The binder covered a surface of strands and flanking loops, where exposed aromatic side chains lay among charged ones. This surface belonged to a carboxypeptidase regulatory-like domain-containing protein from an unclassified Ignavibacteriota bacterium, possibly represented here by one domain. All structures and effects on binding were computed, and none was measured.

Target sequence: MEYKMKKITIIALVALMGLMSSYKVSEAQFFGVVLSLTGYVVDSDTKEPIAMRVEAFDNKGNRIYYGRTKSENDGYYFITGLKPGAKYTVKLSDNERYADKEEKISMPEVKEYEEIKRDFLVEDKVETAHPGK

Starting binder, a three-helix miniprotein of 77 residues: DEAVLKLFERILERLAIQADAAEDLPDKEEQKAALQSLYNRARRLYKRLEKRGNKEYQPLFDEFEAFIRAKWEAVDQ

Structure prediction before any mutation:
Amino acid sequence: MEYKMKKITIIALVALMGLMSSYKVSEAQFFGVVLSLTGYVVDSDTKEPIAMRVEAFDNKGNRIYYGRTKSENDGYYFITGLKPGAKYTVKLSDNERYADKEEKISMPEVKEYEEIKRDFLVEDKVETAHPGK
Amino acid sequence: DEAVLKLFERILERLAIQADAAEDLPDKEEQKAALQSLYNRARRLYKRLEKRGNKEYQPLFDEFEAFIRAKWEAVDQ
Repeated sequence: MEYKMKKITIIALVALMGLMSSYKVSEAQFFGVVLSLTGYVVDSDTKEPIAMRVEAFDNKGNRIYYGRTKSENDGYYFITGLKPGAKYTVKLSDNERYADKEEKISMPEVKEYEEIKRDFLVEDKVETAHPGK
Repeated sequence: DEAVLKLFERILERLAIQADAAEDLPDKEEQKAALQSLYNRARRLYKRLEKRGNKEYQPLFDEFEAFIRAKWEAVDQ
């Protein structure tokens, strides 16, 4: 796979130079500020990773992200290109065992690229219907 | 600018992981929508970086675009 070979080579070069870099990218190095929202979709009780559809919408209702998590990827999601100070709605769906979830997320007003960590805890329909049984 | 190049490469790698996960979406139309979404996110970042005048970002974006296009074509197979 040509992409994988080139990607690995570039990553190795950047990793070597990253030893000399700081923990963050300054505004001067990344003109214009964008943010990322990332984390894991997990069972609210057991913390097991859960596969769900993930959608994100801006404040005008436009879908700006459409994807899915996988259990073998720890329930990982990653949404980039978000605006500082903006509000987004994240919807989780398409799992027969877990209740759908919708959360409104307000991005901070910051001047540098930042990854905002947010785990989504989803509720097992069976556990909710029969607690303790 | 090496830090910015590293950051862009890392972001594209994460989008590629999401592109692989898109295969689990229920139907081909949804899989294509996810791939388009990931491409649009990457292009949005690339356009911001393009203003810096550094040509090193272009090969990374071109590789990602080719990767997404191959995934898109595979959905129709």

The binder's first helix lay against target Phe78, Thr80 and Tyr113, and its second ran past target Tyr66 toward Val34. Each mutant was built on the best design so far, the working design, and compared with it. Every swap was made in the binder.

K47D replaced a second-helix lysine that had no steady hold on the target. The mutant came out ahead in the prediction and became the working design. Asp47 made no lasting contact either, but the binder shifted and its Ser37 packed against target Tyr66. Any benefit was probably indirect.

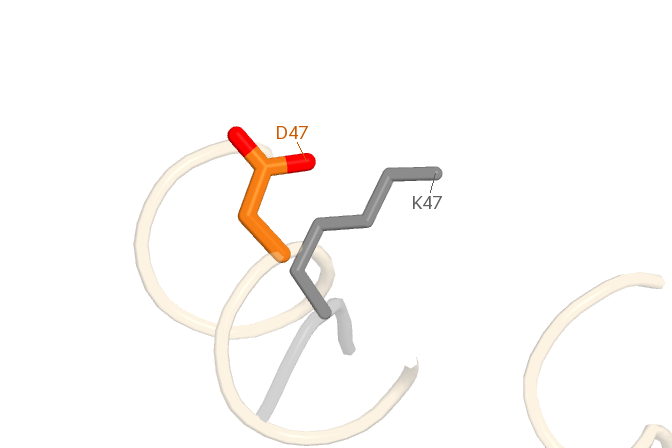
K47D, with no target residue near enough to draw; close-ups show old side chains in gray, new ones in orange and target residues in blue. These views use one predicted model apiece and draw its polar contacts as dashes; the description keeps to bonds found in a majority of the models.

R14K and L45N came together. Arg14 had rested on target Phe78 and formed a salt bridge with Glu115, while Leu45 had touched target Val34 and Thr80. By the model, the mutant was far less likely to bind. It had no reliable placement, and neither swap could be blamed alone.

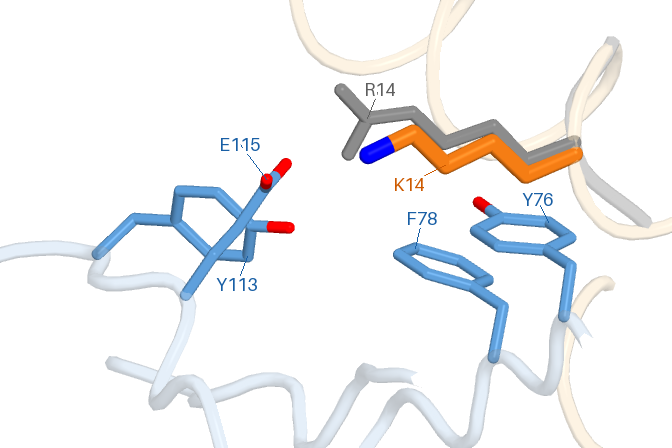
R14K laid onto the earlier pose, near target Phe78 and Glu115.

R41Q changed a second-helix arginine that hydrogen-bonded to the target backbone at Ile64, Thr80 and Gly81. This mutant fell far behind in the prediction and could not be docked with confidence. Glutamine, shorter and with fewer hydrogen-bond donors, probably could not span those three sites.

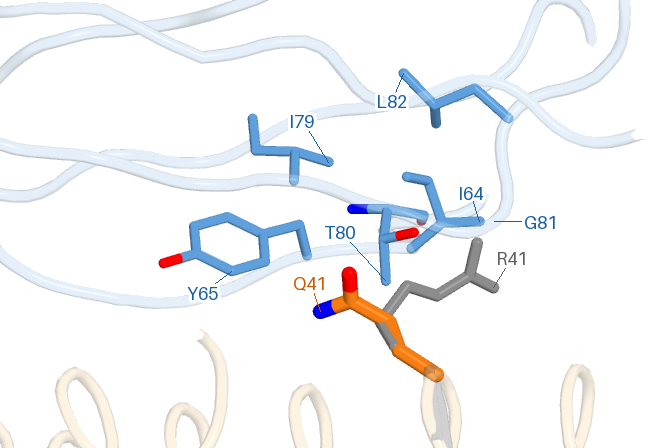
R41Q laid onto the earlier pose, near target Ile64, Thr80 and Gly81.

L25Y was paired with L45N. Leu25, in the loop after the first helix, had lain on target Tyr66 and Arg68, and Leu45 on target Val34 and Thr80. The pair came out far ahead in the prediction, and both swaps entered the working design. Tyr25 covered target Tyr66, Gly67 and Arg68 and hydrogen-bonded to the Arg68 backbone, while Asn45 hydrogen-bonded to target Thr80. The binder shifted, losing some first-helix packing but gaining hydrogen bonds there and a salt bridge from its Glu30 to target Arg68. A broad ring and added polar partners plausibly helped, though the credit could not be divided.

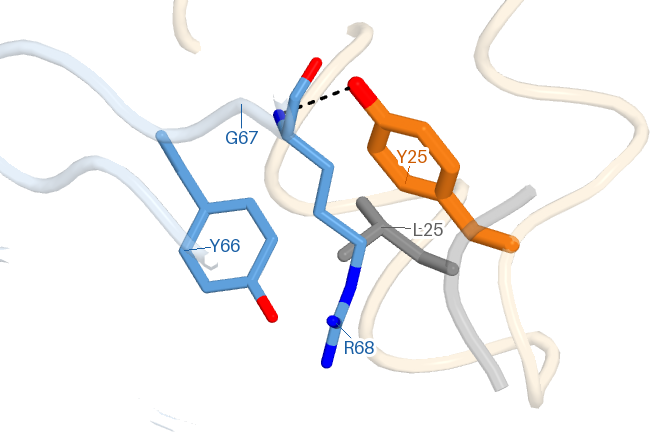
L25Y beside target Tyr66, Gly67 and Arg68.

K51G removed a second-helix side chain with no regular target partner. The model made binding much less likely and found no convincing pose. Lost contacts could not explain this, but glycine's flexibility may have destabilized the helix.

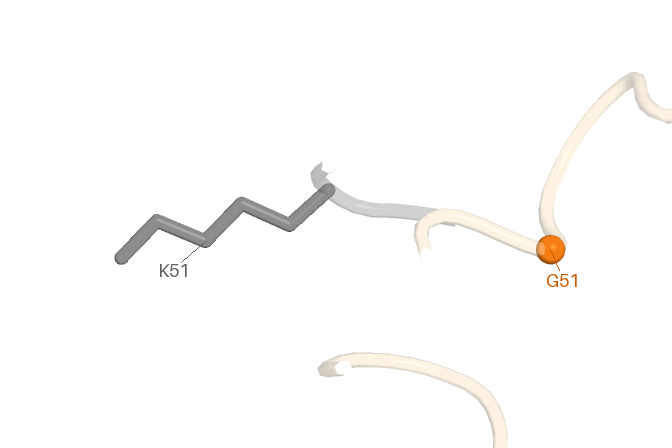
K51G laid onto the earlier pose, with no target residue close enough to draw.

R48Q and F67H altered Arg48, which lay on target Val33 and Val34, and third-helix Phe67, which lay on target Met1 and Tyr3. The mutant finished far behind in the prediction. Gln48 kept only Val33, and His67 had no steady partner, so reduced nonpolar packing was a possible cause.

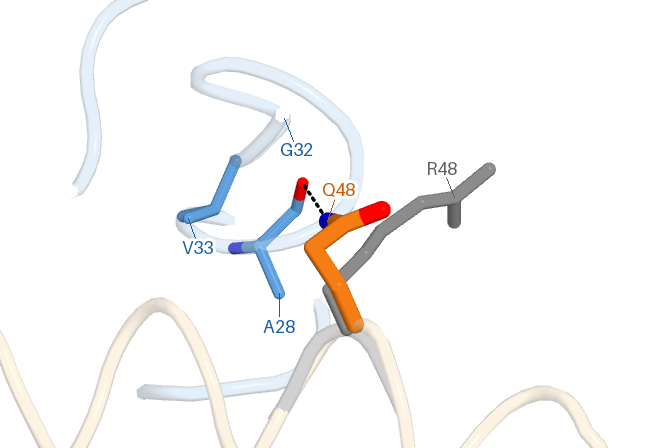
R48Q near target Gly32 and Val33, with the old binder laid onto the new pose.

K71E reversed a third-helix charge that only grazed target Met1. Binding became far less likely, by the model. The binder moved and Glu71 made no regular contact, but so small a local loss hardly explained the result.

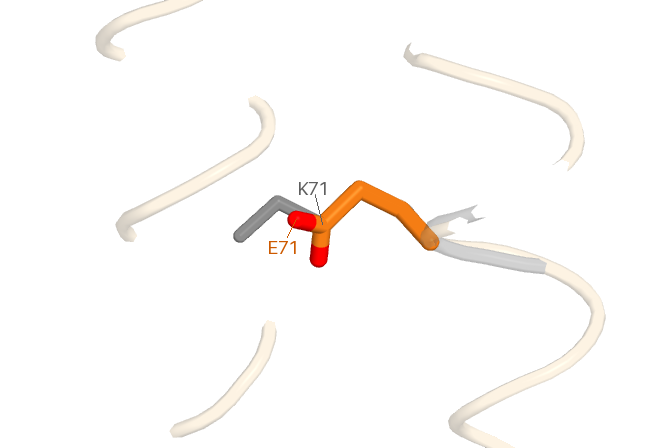
K71E, with the old binder laid onto the new pose and no target residue near enough to draw.

E63R reversed another third-helix charge, one that brushed target Tyr3 and Lys4. The prediction put it far behind. Arg63 found no partner, and as the binder shifted, its Val4 and Arg48 left target Phe31 and Val33. The added positive charge may have favored a poorer placement.

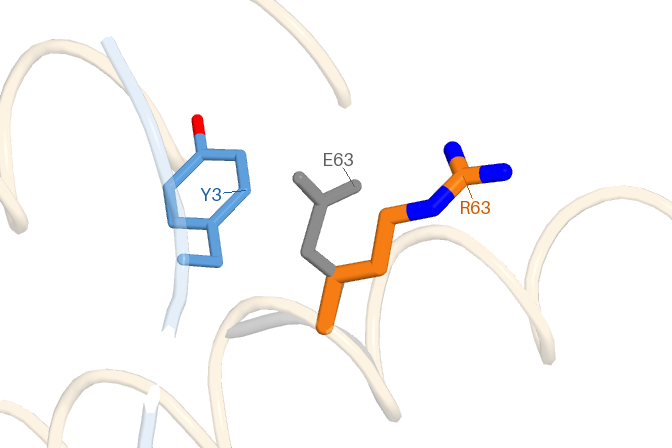
E63R near target Tyr3, with the old binder laid onto the new pose.

L38F and R44H both fell in the second helix, where Leu38 skimmed target Tyr65 and Arg44 rested on target Gly81. The mutant came out behind in the prediction. Phe38 now packed against Tyr65, but His44 made only glancing contacts, and binder Tyr25 slipped off target Tyr66. The local gain apparently did not offset losses elsewhere.

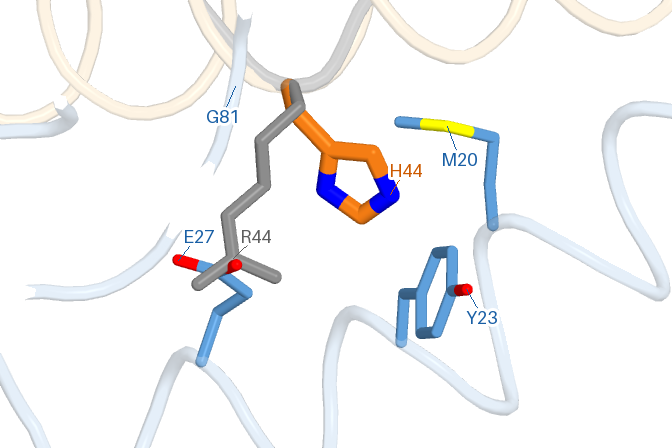
R44H near target Glu27 and Gly81, with the old binder laid onto the new pose.

I11Y and E30R changed two well-connected residues. Ile11 sat among target Phe31, Phe78, Thr80 and Tyr113. Glu30 formed salt bridges with target Arg53 and Arg68 and a hydrogen bond with Tyr66, although target Asp94 was also close. By the model, this mutant was far less likely to bind, and its placement was uncertain. Tyrosine may have crowded the nonpolar cluster, and arginine would have faced two like charges.

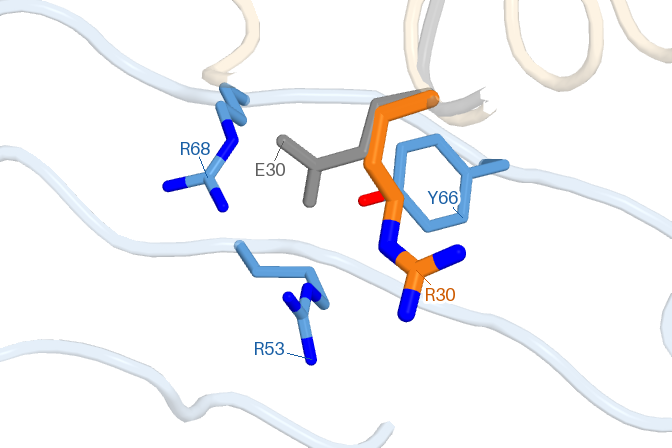
E30R laid onto the earlier pose, near target Arg53, Tyr66 and Arg68.

L12D accompanied E30I. Leu12 had only brushed target Tyr3, whereas Glu30 had engaged the target's arginine pair. The mutant landed far behind in the prediction, without a dependable pose. Isoleucine could form no salt bridges, and aspartate may have disturbed the first helix.

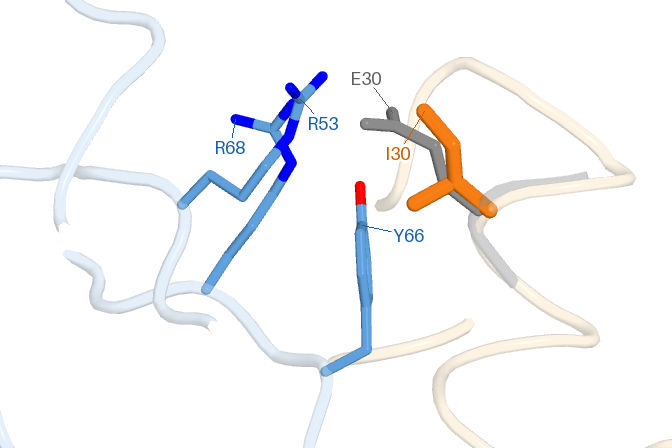
E30I laid onto the earlier pose, near target Arg53 and Arg68.

R44W and N54L replaced the arginine on target Gly81 and a loop asparagine with no steady target contact. The model rated binding much less likely. Trp44 reached target Val34, Gly81 and Lys83, while Leu54 stayed free, but binder Val4 and Leu49 lost target Phe31. The bulky ring may have displaced the binder.

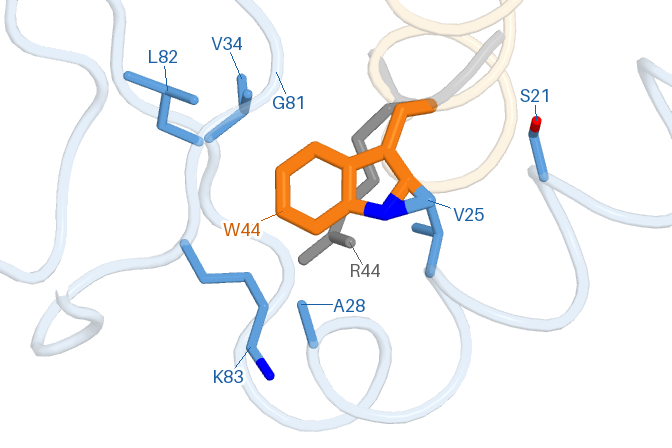
R44W near target Val34, Gly81 and Lys83, with the old binder laid onto the new pose.

E30Q and F64I changed the glutamate between target Arg53 and Arg68 and a phenylalanine at the edge of target Tyr3. Together they came out far behind in the prediction, with no trustworthy pose. Glutamine kept glutamate's shape without its charge, suggesting that charge mattered, although losing Phe64 could have disturbed the binder's fold.

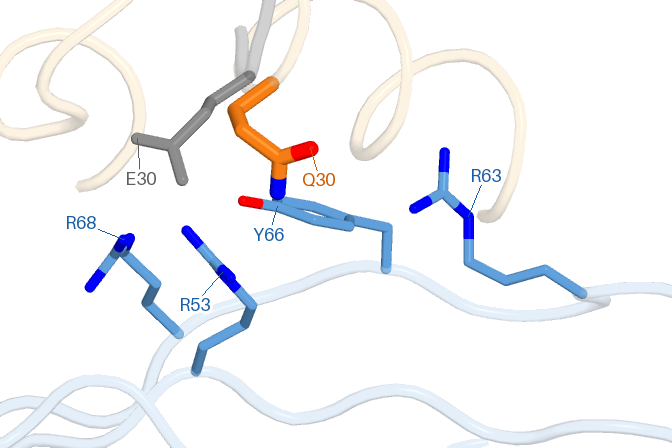
E30Q laid onto the earlier pose, near target Arg53, Tyr66 and Arg68.

L38N and R48F replaced the leucine skimming target Tyr65 and the arginine on target Val33 and Val34. This mutant was less likely to bind, by the model. Asn38 had no steady contact, and Phe48 lay on target Gly32 and Val34. Either a polar residue at 38 or a rigid ring at 48 might have fitted poorly.

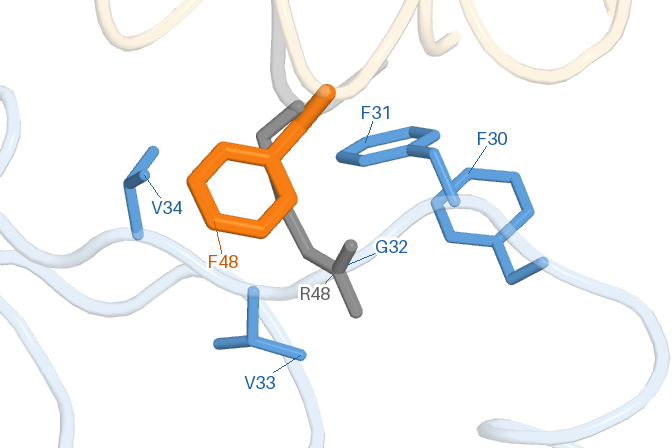
R48F beside target Gly32, Val33 and Val34.

L7F and N45T altered first-helix Leu7, which touched target Phe31 and Tyr113, and Asn45, which hydrogen-bonded to target Thr80. The prediction placed the mutant behind. Phe7 retained only Tyr113, and Thr45 lost the hydrogen bond, perhaps because its polar group had less reach.

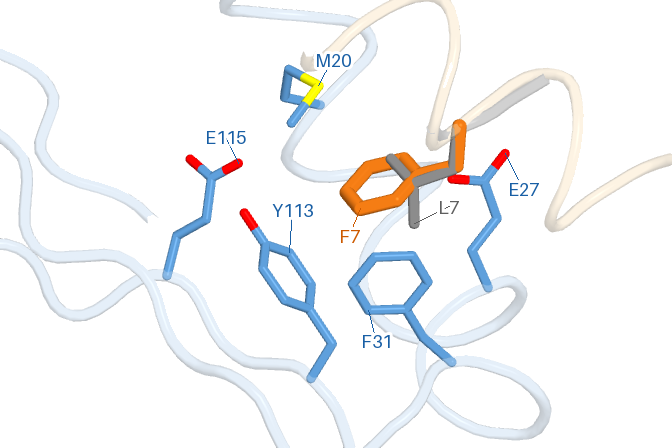
L7F near target Phe31 and Tyr113, with the old binder laid onto the new pose.

L7E came with R52Y. Leu7 had packed on target Phe31 and Tyr113, while Arg52 had no regular partner. By the model, binding was far less likely, and no pose was convincing. A carboxylate probably suited those aromatic neighbors poorly, though its effect was not isolated.

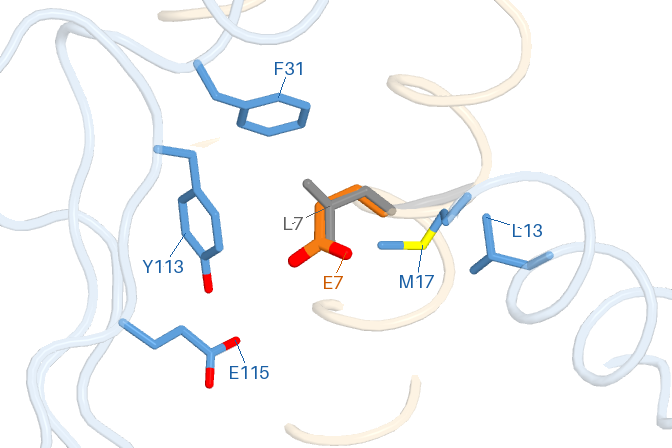
L7E laid onto the earlier pose, near target Phe31, Tyr113 and Glu115.

L7Y and A16W enlarged two first-helix residues, the leucine on target Phe31 and Tyr113 and an alanine on target Tyr3. The mutant trailed far behind in the prediction. Neither new ring held a steady contact in the shifted complex, suggesting that at least one was too bulky.

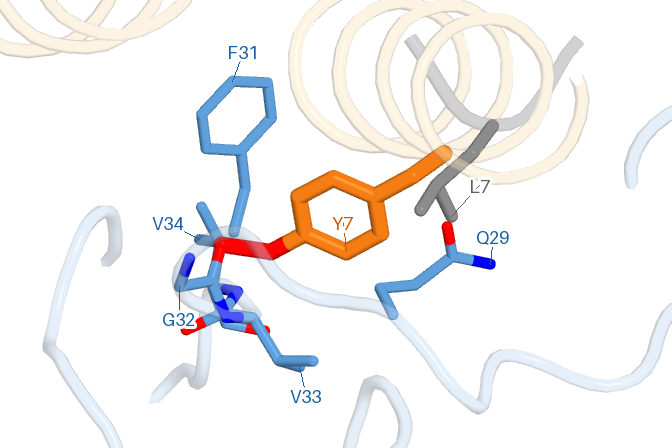
L7Y near target Phe31 and Val33, with the old binder laid onto the new pose.

D20H joined E30I. Asp20 had no steady target contact, while Glu30 bridged target Arg53 and Arg68. The mutant came out far behind in the prediction and lacked a reliable placement. Every mutant without Glu30 had now fared this way, which implicated its salt bridges, although each carried a second swap.

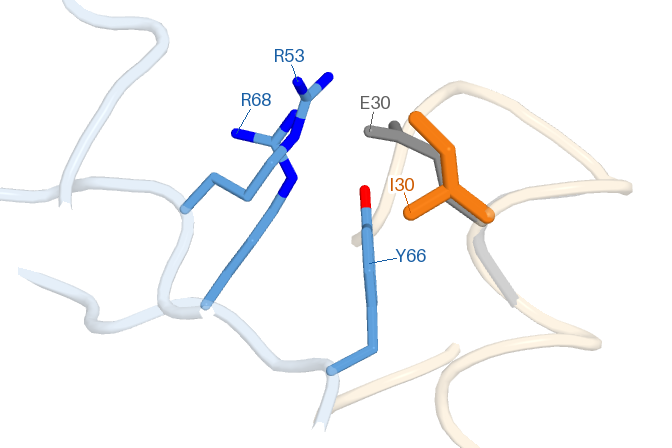
E30I laid onto the earlier pose, beside target Arg53, Tyr66 and Arg68.

R14K was combined with R48V. Arg14 had contacted target Tyr76, Phe78 and Glu115, and Arg48 had lain on target Val33 and Val34. The mutant came out ahead in the prediction, and both swaps were kept. Lys14 gave up the hydrogen bond to Tyr76 but preserved the packing and salt bridge. Val48 touched target Gly32 as well as both valines, so its compact, nonpolar shape may have suited this loop. Lys14 and Asn45, unfavorable together earlier, now coexisted, suggesting that their effects depended on the rest of the binder.

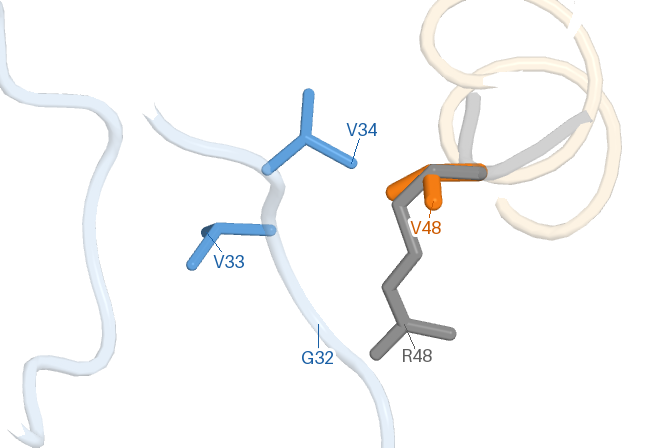
R48V beside target Gly32, Val33 and Val34, with the old binder laid onto the new pose.

This mutant was the best overall. It carried R14K, L25Y, L45N, K47D and R48V, had a confidently modelled interface and stood far ahead of the start in the prediction.

Final binder: DEAVLKLFERILEKLAIQADAAEDYPDKEEQKAALQSLYNRARRNYDVLEKRGNKEYQPLFDEFEAFIRAKWEAVDQ

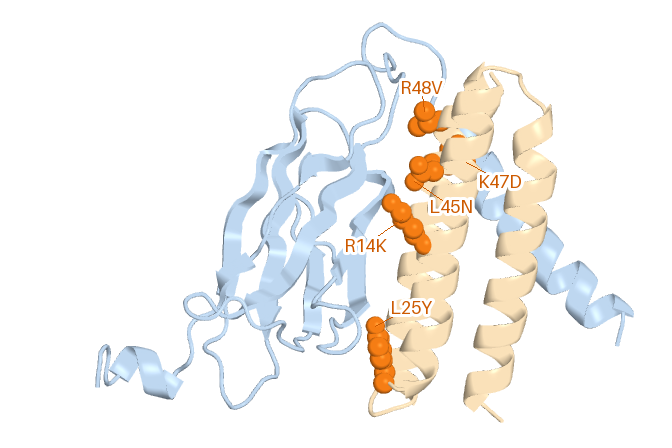
The final complex, with the target in pale blue, the binder in pale orange and the changed side chains as orange spheres.

Against this target, the predictions favored an arginine at binder position 41 to reach the target backbone at Ile64 and Gly81, and a glutamate at 30 between target Arg53 and Arg68. They favored aliphatic residues at 7, 11 and 15 over target Phe78, Thr80 and Tyr113, with a positive charge at 14 facing Glu115. Tyrosine at 25 along target Tyr66 to Arg68, asparagine at 45 beside Thr80 and valine at 48 on the Gly32 to Val34 loop were also favored, though each arrived in a pair.

The predictions argued against shortening Arg41, removing the charge at 30 or putting glycine at 51. Paired swaps also cautioned against rings at 7, 11 and 44, and against a negative charge at 7. Even positions with little target contact needed care, since aspartate was favored at 47 while charge reversals at 63 and 71 were strongly disfavored.